# Side-chain swaps in a minibinder against a STAS/SEC14 domain-containing protein

The target was a STAS/SEC14 domain-containing protein from Pirellulaceae.

Target sequence: MSAVKFDIIEHPQYVEFITAGDPTEKQWIELLHRIVEELERSGKSRVFVDASNMTTIPDSMVRYRMGIRTGETLSVSARIAVFYPLLKDDNFWETVATNRGALARSGNDRDELLAWLLQDDDRS

Starting binder sequence: MTEAERRKAEYERNFREALAELKQIYENRKKAFKNDPEKVAQAKKNYETYKAELYKNKEKFLREVDEEARRQ

Backbone model:
């Protein structure tokens, strides 16, 4: 399978992933594994995923399975925000991921998501 | 079992698990927010929205599997 393409920017308090193209479910899973690797490498616990360049929305079963995988894969101390404006107010991935123990949020307002990501005592 | 039947059975199992989880999430939020009618109403709206999407996507998937099987 071809690798997913994304840019990684390390910030003082979080790691940013900027996604490109129209990833398959396998490519989203590869991205999630790379996120774990980068958090371990950097010693950071916060990741922001910029999905603002996406032109499609994964179907609901894909969003469900990615929610499951996020909860299974991320450390309990890790926090992930996903900026995905095409989803509008759809929170299905977030709903499933948080039910599985992840500190996860998605949305269409970059500043709101970043503020949430950087809070030290936010409880979901 | 044909390949089409296997794919449908796996999808149906995953679909049923997703529905059960959505219902559990809704029940948990209803309990957690029992004194906040607006949050309970939002939890219900979310549940119905995602449930409808799951059914729609399942019907699409089943139709696509049948179409692929006819071509082979």
């Amino acid at each position: 399978m071809s690798a997913v393409k994304f840019d990684i920017i390390e910030h003082p308090q979080y790691v940013e992933f900027i996604t490109a193209g129209d990833p398959t479910e396998k490519q989203w899973i590869e991205l999630l594994h790379r996120i774990v690797e980068e958090l371990e490498r950097s010693g950071k616990s916060r990741v922001f995923v910029d999905a603002s360049n996406m032109t499609t929305i994964p179907d609901s079963m894909v969003r469900y399975r990615m929610g499951i995988r996020t909860g299974e894969t991320l450390s309990v101390s890790a926090r992930i925000a996903v900026f995905y404006p095409l989803l509008k107010d759809d929170n299905f991935w977030e709903t499933v991921a948080t039910n599985r123990g992840a500190l996860a949020r998605s949305g269409n307002d970059r500043d709101e998501l970043l503020a949430w990501l950087l809070q030290d005592d936010d409880r979901s | 079992m044909t390949e089409a039947e296997r794919r449908k059975a796996e999808y149906e199992r995953n679909f049923r698990e997703a529905l059960a989880e959505l219902k559990q999430i809704y029940e948990n939020r209803k309990k957690a927010f029992k004194n906040d009618p607006e949050k309970v109403a939002q939890a219900k709206k979310n549940y119905e929205t995602y449930k409808a999407e799951l059914y729609k996507n399942k019907e699409k998937f089943l139709r696509e599997v049948d179409e692929e099987a006819r071509r082979q």

All structures and binding outcomes here were predicted by computer modeling, not measured.

Round 1. The swap A18I enlarged an alanine on the binder's first helix that lay against target M61 and Y64. It tended to worsen predicted binding relative to the starting design. The variant could not be placed reliably on the target, so its contacts were unknown. A branched side chain may have been too bulky where the two proteins came so close.

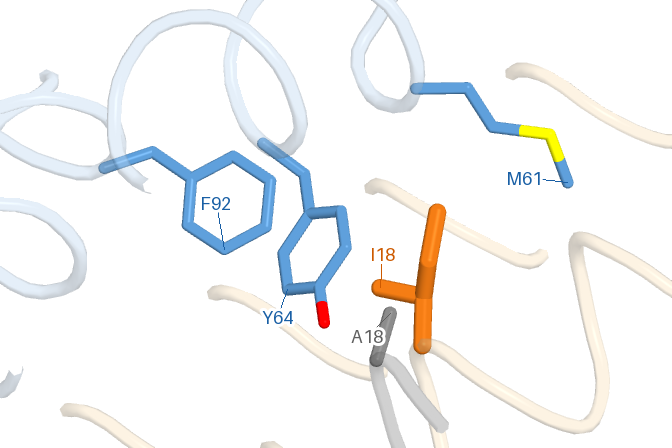
A18I beside target M61, Y64 and F92, with the old side chain gray, the new one orange and target residues blue. The close-ups each come from a single predicted structure, whose polar contacts are dashed; the text goes by what most predictions agree on, which may be fewer bonds.

Round 2. N57H replaced an asparagine on the binder's second helix that hydrogen-bonded to target S60. The variant was predicted to associate less readily than the starting design. Again no trustworthy binding arrangement emerged, so crowding by the histidine ring was only a possible explanation.

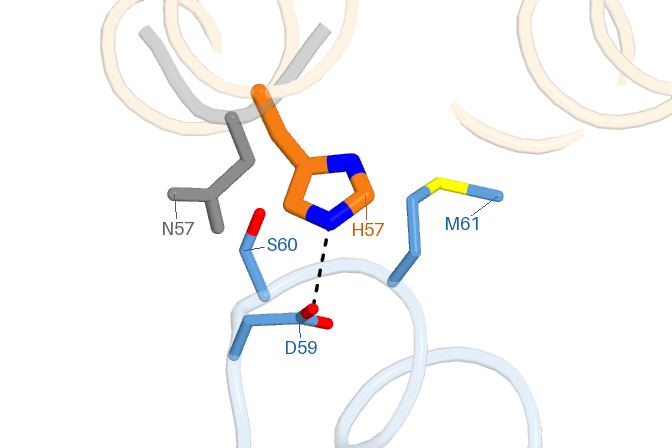
N57H with target D59, S60 and M61.

Round 3. Y50I replaced a second-helix tyrosine that rested on target F92 and hydrogen-bonded to the target backbone at N91 and F92. The swap was strongly favorable for predicted binding and was carried forward. The binder repositioned, seating I50 among target Y64, F92, T95, V96 and N99. Binder A18 gained a backbone hydrogen bond to target Y64, while binder E21 left target N99 and R100 for I68 and the like-charged E72. Fitting a hydrocarbon side chain into this largely nonpolar patch probably outweighed the lost polar bonds.

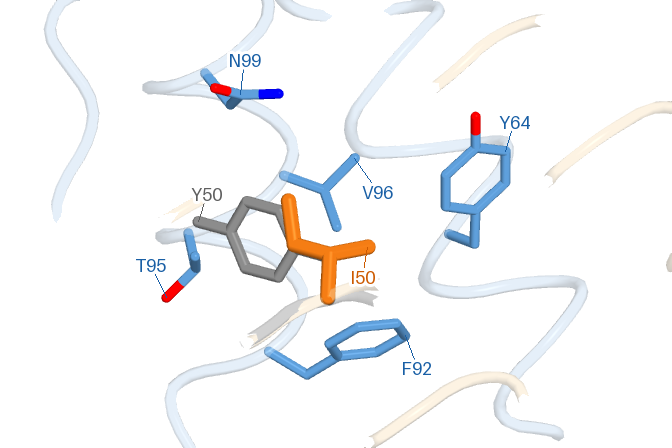
Y50I with target Y64, F92, T95, V96 and N99, the old binder overlaid on the new pose.

Round 4. N46Y put an aromatic ring on the second helix, where asparagine had touched target N99. With this swap, the modeled complex was weaker than that of the best design so far. Tyrosine reached target T95 and T98 as well as N99, so the contacts offered no clear reason for the setback.

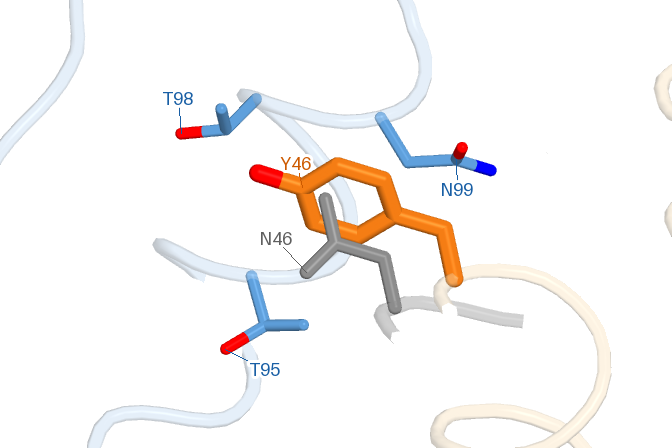
N46Y with target T95, T98 and N99.

Round 5. N14E placed a negative charge on the first helix, where asparagine had only grazed target M61 and R65. It tended to improve predicted binding, making N14E/Y50I the best design so far. Glutamate formed a salt bridge with target R65, probably because it had both the reach and the charge to meet the arginine. Binder F15 and A18 also gained contact with target M61, and binder E53 a hydrogen bond to target S60.

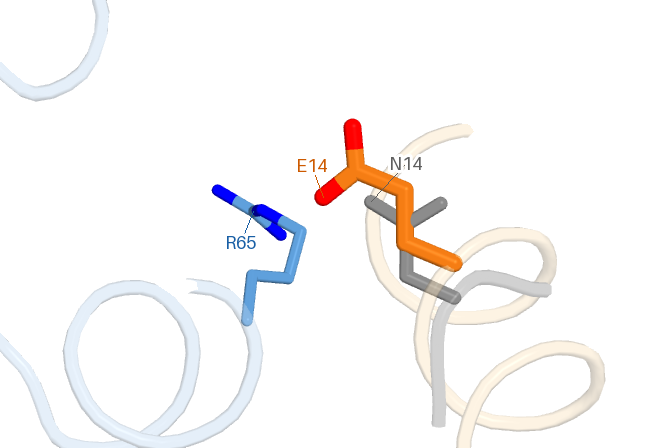
N14E with target R65.

Round 6. L54F changed a second-helix leucine nestled against target M61 and Y64. The variant was predicted to associate far less readily than the best design so far. Phenylalanine met target S60, M61 and F92 but not Y64. The binder moved, losing the bond from its A18 to target Y64 and returning its E21 to target N99 and R100, as in the starting design. The rigid ring probably could not fit the space that leucine had filled.

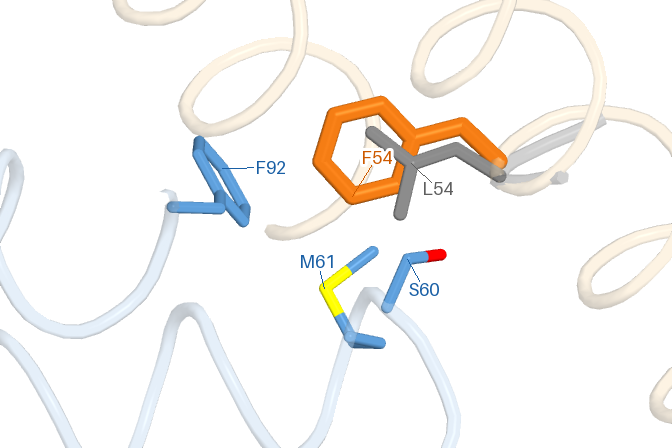
L54F with target S60, M61 and F92, the old binder overlaid on the new pose.

Round 7. N46Q added one carbon to the binder asparagine that now lay against target T95 and N99. The swap was unfavorable for predicted binding. The binder shifted, and glutamine merely brushed target D89 and N91. Together with N46Y, this suggested that a short side chain suited the spot beside target N99.

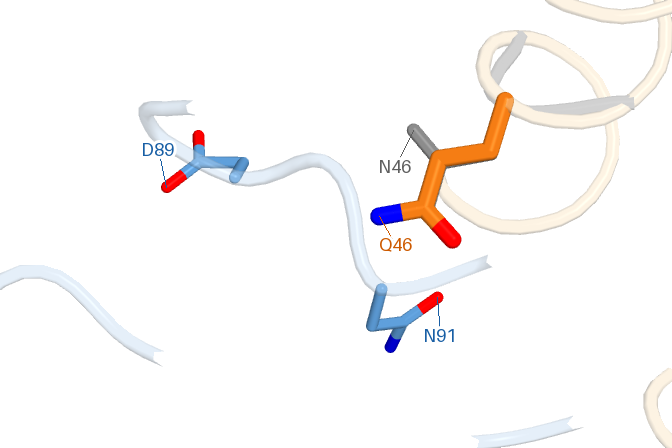
N46Q with target D89 and N91, the old binder overlaid on the new pose.

Round 8. I25W replaced a first-helix isoleucine that leaned on target R100. When it was introduced, the modeled complex was much weaker. Tryptophan touched target T95 and hydrogen-bonded to N91 and T95, but the binder moved, and its A18 and E21 both lost their hydrogen bonds to target Y64. Making room for the large ring apparently cost more than its new contacts returned.

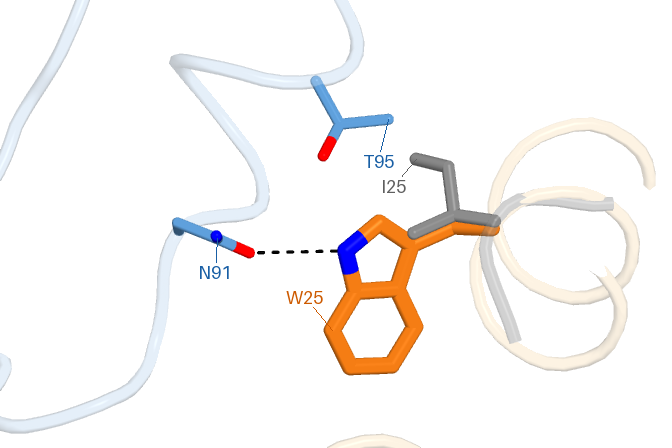
I25W with target N91 and T95, the old binder overlaid on the new pose.

Round 9. N57V removed a binder amide that now hydrogen-bonded to target D59 and rested on S60. It tended to worsen predicted binding sharply. Valine kept the contact with target S60 but lost the hydrogen bond, and binder A18 parted from target M61. Branched, nonpolar bulk may have sat badly at this polar site, and valine is also a relatively poor helix former.

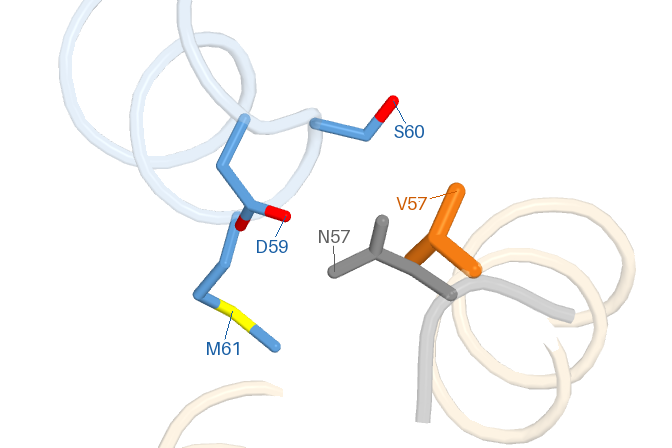
N57V with target D59, S60 and M61.

Round 10. I50W enlarged the binder residue seated among target Y64, F92, T95, V96 and N99. The variant was predicted to associate about as readily as the best design so far, and isoleucine stayed. In a shifted pose, tryptophan covered target N91, F92 and T95 and hydrogen-bonded to D90, while binder E21 returned to target N99 and R100. The ring's broad surface and these polar bonds plausibly made up for the contacts given up.

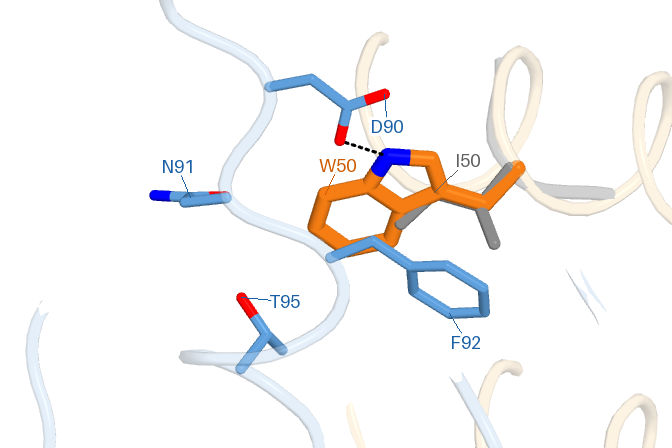
I50W with target D90, N91, F92 and T95, the old binder overlaid on the new pose.

Round 11. E53L replaced a second-helix glutamate that hydrogen-bonded to target S60 and touched both S60 and F92. The swap was unfavorable for computed binding. Leucine kept only target F92, while binder I50 lost contact with that ring and binder L54 with target M61. New contacts elsewhere apparently did not offset the missing hydrogen bond and the looser packing.

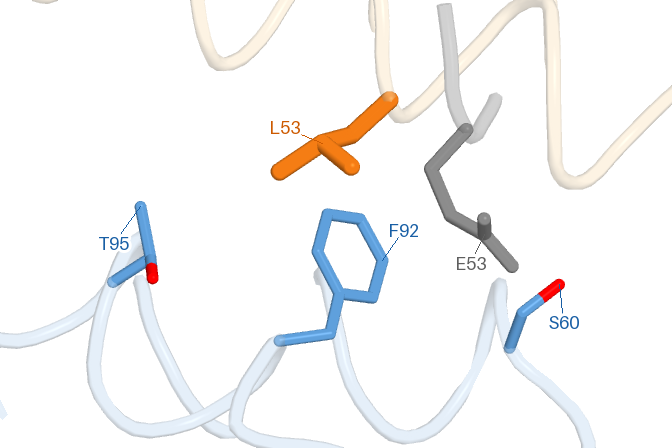
E53L with target S60, F92 and T95.

Round 12. I50H put a polar ring in place of the binder isoleucine that contacted target Y64, F92, T95, V96 and N99. With histidine there, the predicted complex was far weaker. The binder shifted, and its H50 touched only target F92. Since isoleucine and tryptophan both fared better, and tyrosine also trailed isoleucine, nonpolar character seemed to matter more here than size.

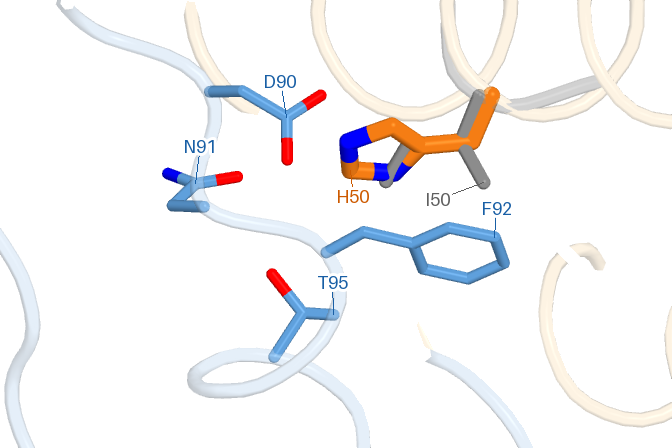
I50H with target D90, N91, F92 and T95, the old binder overlaid on the new pose.

Round 13. R29L removed a first-helix arginine that lay against target N99 and hydrogen-bonded to its backbone. It tended to worsen modeled binding. Leucine found no lasting partner, and as the binder moved, its A18 and E21 lost their hydrogen bonds to target Y64. Arginine's long reach and hydrogen-donating tip had probably helped hold the helix in place.

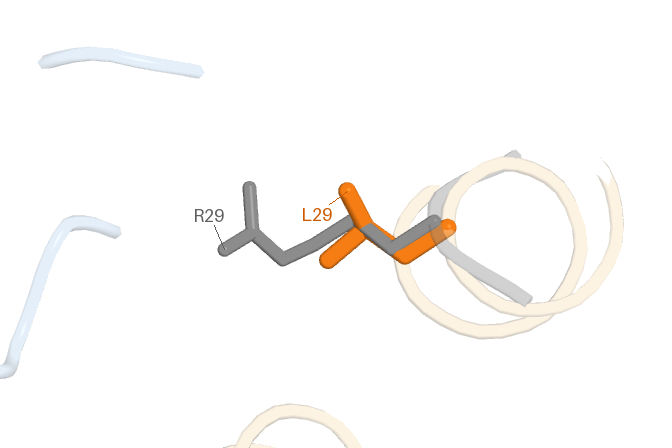
R29L, the old binder overlaid on the new pose, with no target residue near enough to draw.

Round 14. N57A trimmed the binder asparagine that hydrogen-bonded to target D59 and touched S60. The variant was predicted to associate more readily than the best design so far, and the swap was kept. Alanine only skimmed target D59, S60 and M61, while binder Y11 picked up a hydrogen bond to target D59. As with valine, the asparagine's bond and the contact between binder A18 and target M61 were gone, so those losses alone could not explain round 9. A small, helix-favoring residue probably fitted this spot better than histidine or valine.

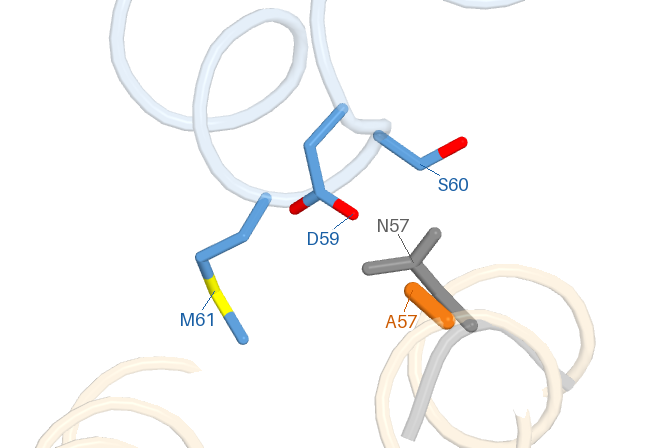
N57A with target D59, S60 and M61.

Round 15. E21W replaced a first-helix glutamate that hydrogen-bonded to target Y64, lay against Y64 and I68, and sat near the like-charged E72. The swap was strongly unfavorable for predicted binding. No dependable pose was found, leaving the cause uncertain. Added bulk and the loss of a hydrogen-bond acceptor may have outweighed any relief from charge repulsion.

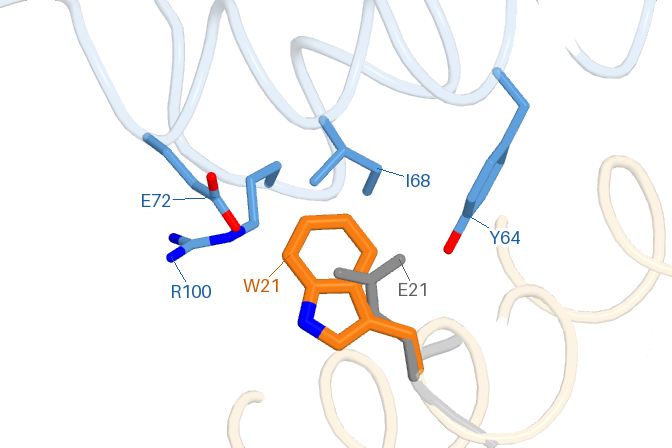
E21W with target Y64, I68, E72 and R100, the variant overlaid on the earlier design's pose.

Round 16. R29S shortened the binder arginine that touched target N99 and bonded to its backbone. When serine was introduced, the modeled complex was much weaker. Serine made no persistent contact, and the binder shifted, breaking the hydrogen bonds from its Y11 and A18 to target D59 and Y64, respectively. Taken with R29L, this suggested that the position needed length and hydrogen bonding together.

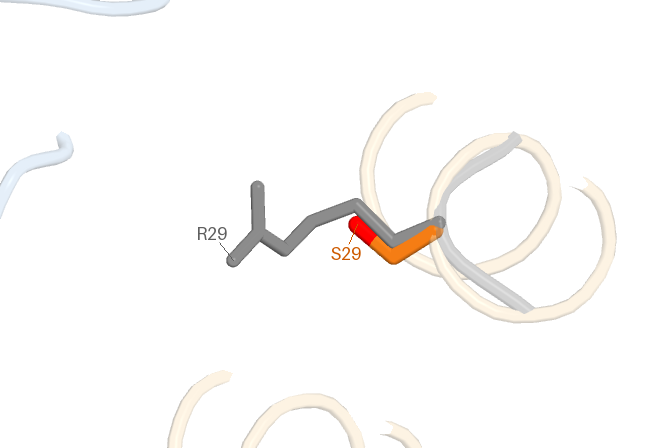
R29S, the old binder overlaid on the new pose, with no target residue near enough to draw.

The best design overall was N14E/Y50I/N57A, predicted to bind far better than the starting design through a confidently modeled interface.

Final binder sequence: MTEAERRKAEYEREFREALAELKQIYENRKKAFKNDPEKVAQAKKNYETIKAELYKAKEKFLREVDEEARRQ

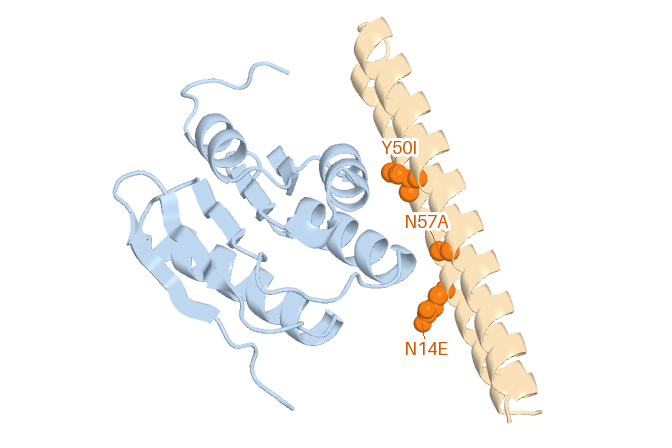
The whole final complex, target pale blue and binder pale orange, with the N14E/Y50I/N57A side chains as orange spheres.

The predictions favored a nonpolar center, with binder I50 among target Y64, F92, T95, V96 and N99, and binder L54 against target M61 and Y64. Tryptophan served about as well at position 50, in a different pose. Binder Y11 and F15 covered target M61, and binder I25 leaned on target R100.

Around that center, they favored polar side chains matched to particular partners: binder E14 with target R65, and hydrogen bonds from binder Y11, E21, R29 and E53 to target D59, Y64, the N99 backbone and S60, respectively. Small residues were preferred elsewhere on the binder, namely alanine at 18 and 57 and asparagine at 46.

The predictions argued against large rings at binder positions 21, 25 and 54, added bulk at 18, 46 and 57, histidine or tyrosine at 50, and removal of the long polar side chains at 29 and 53.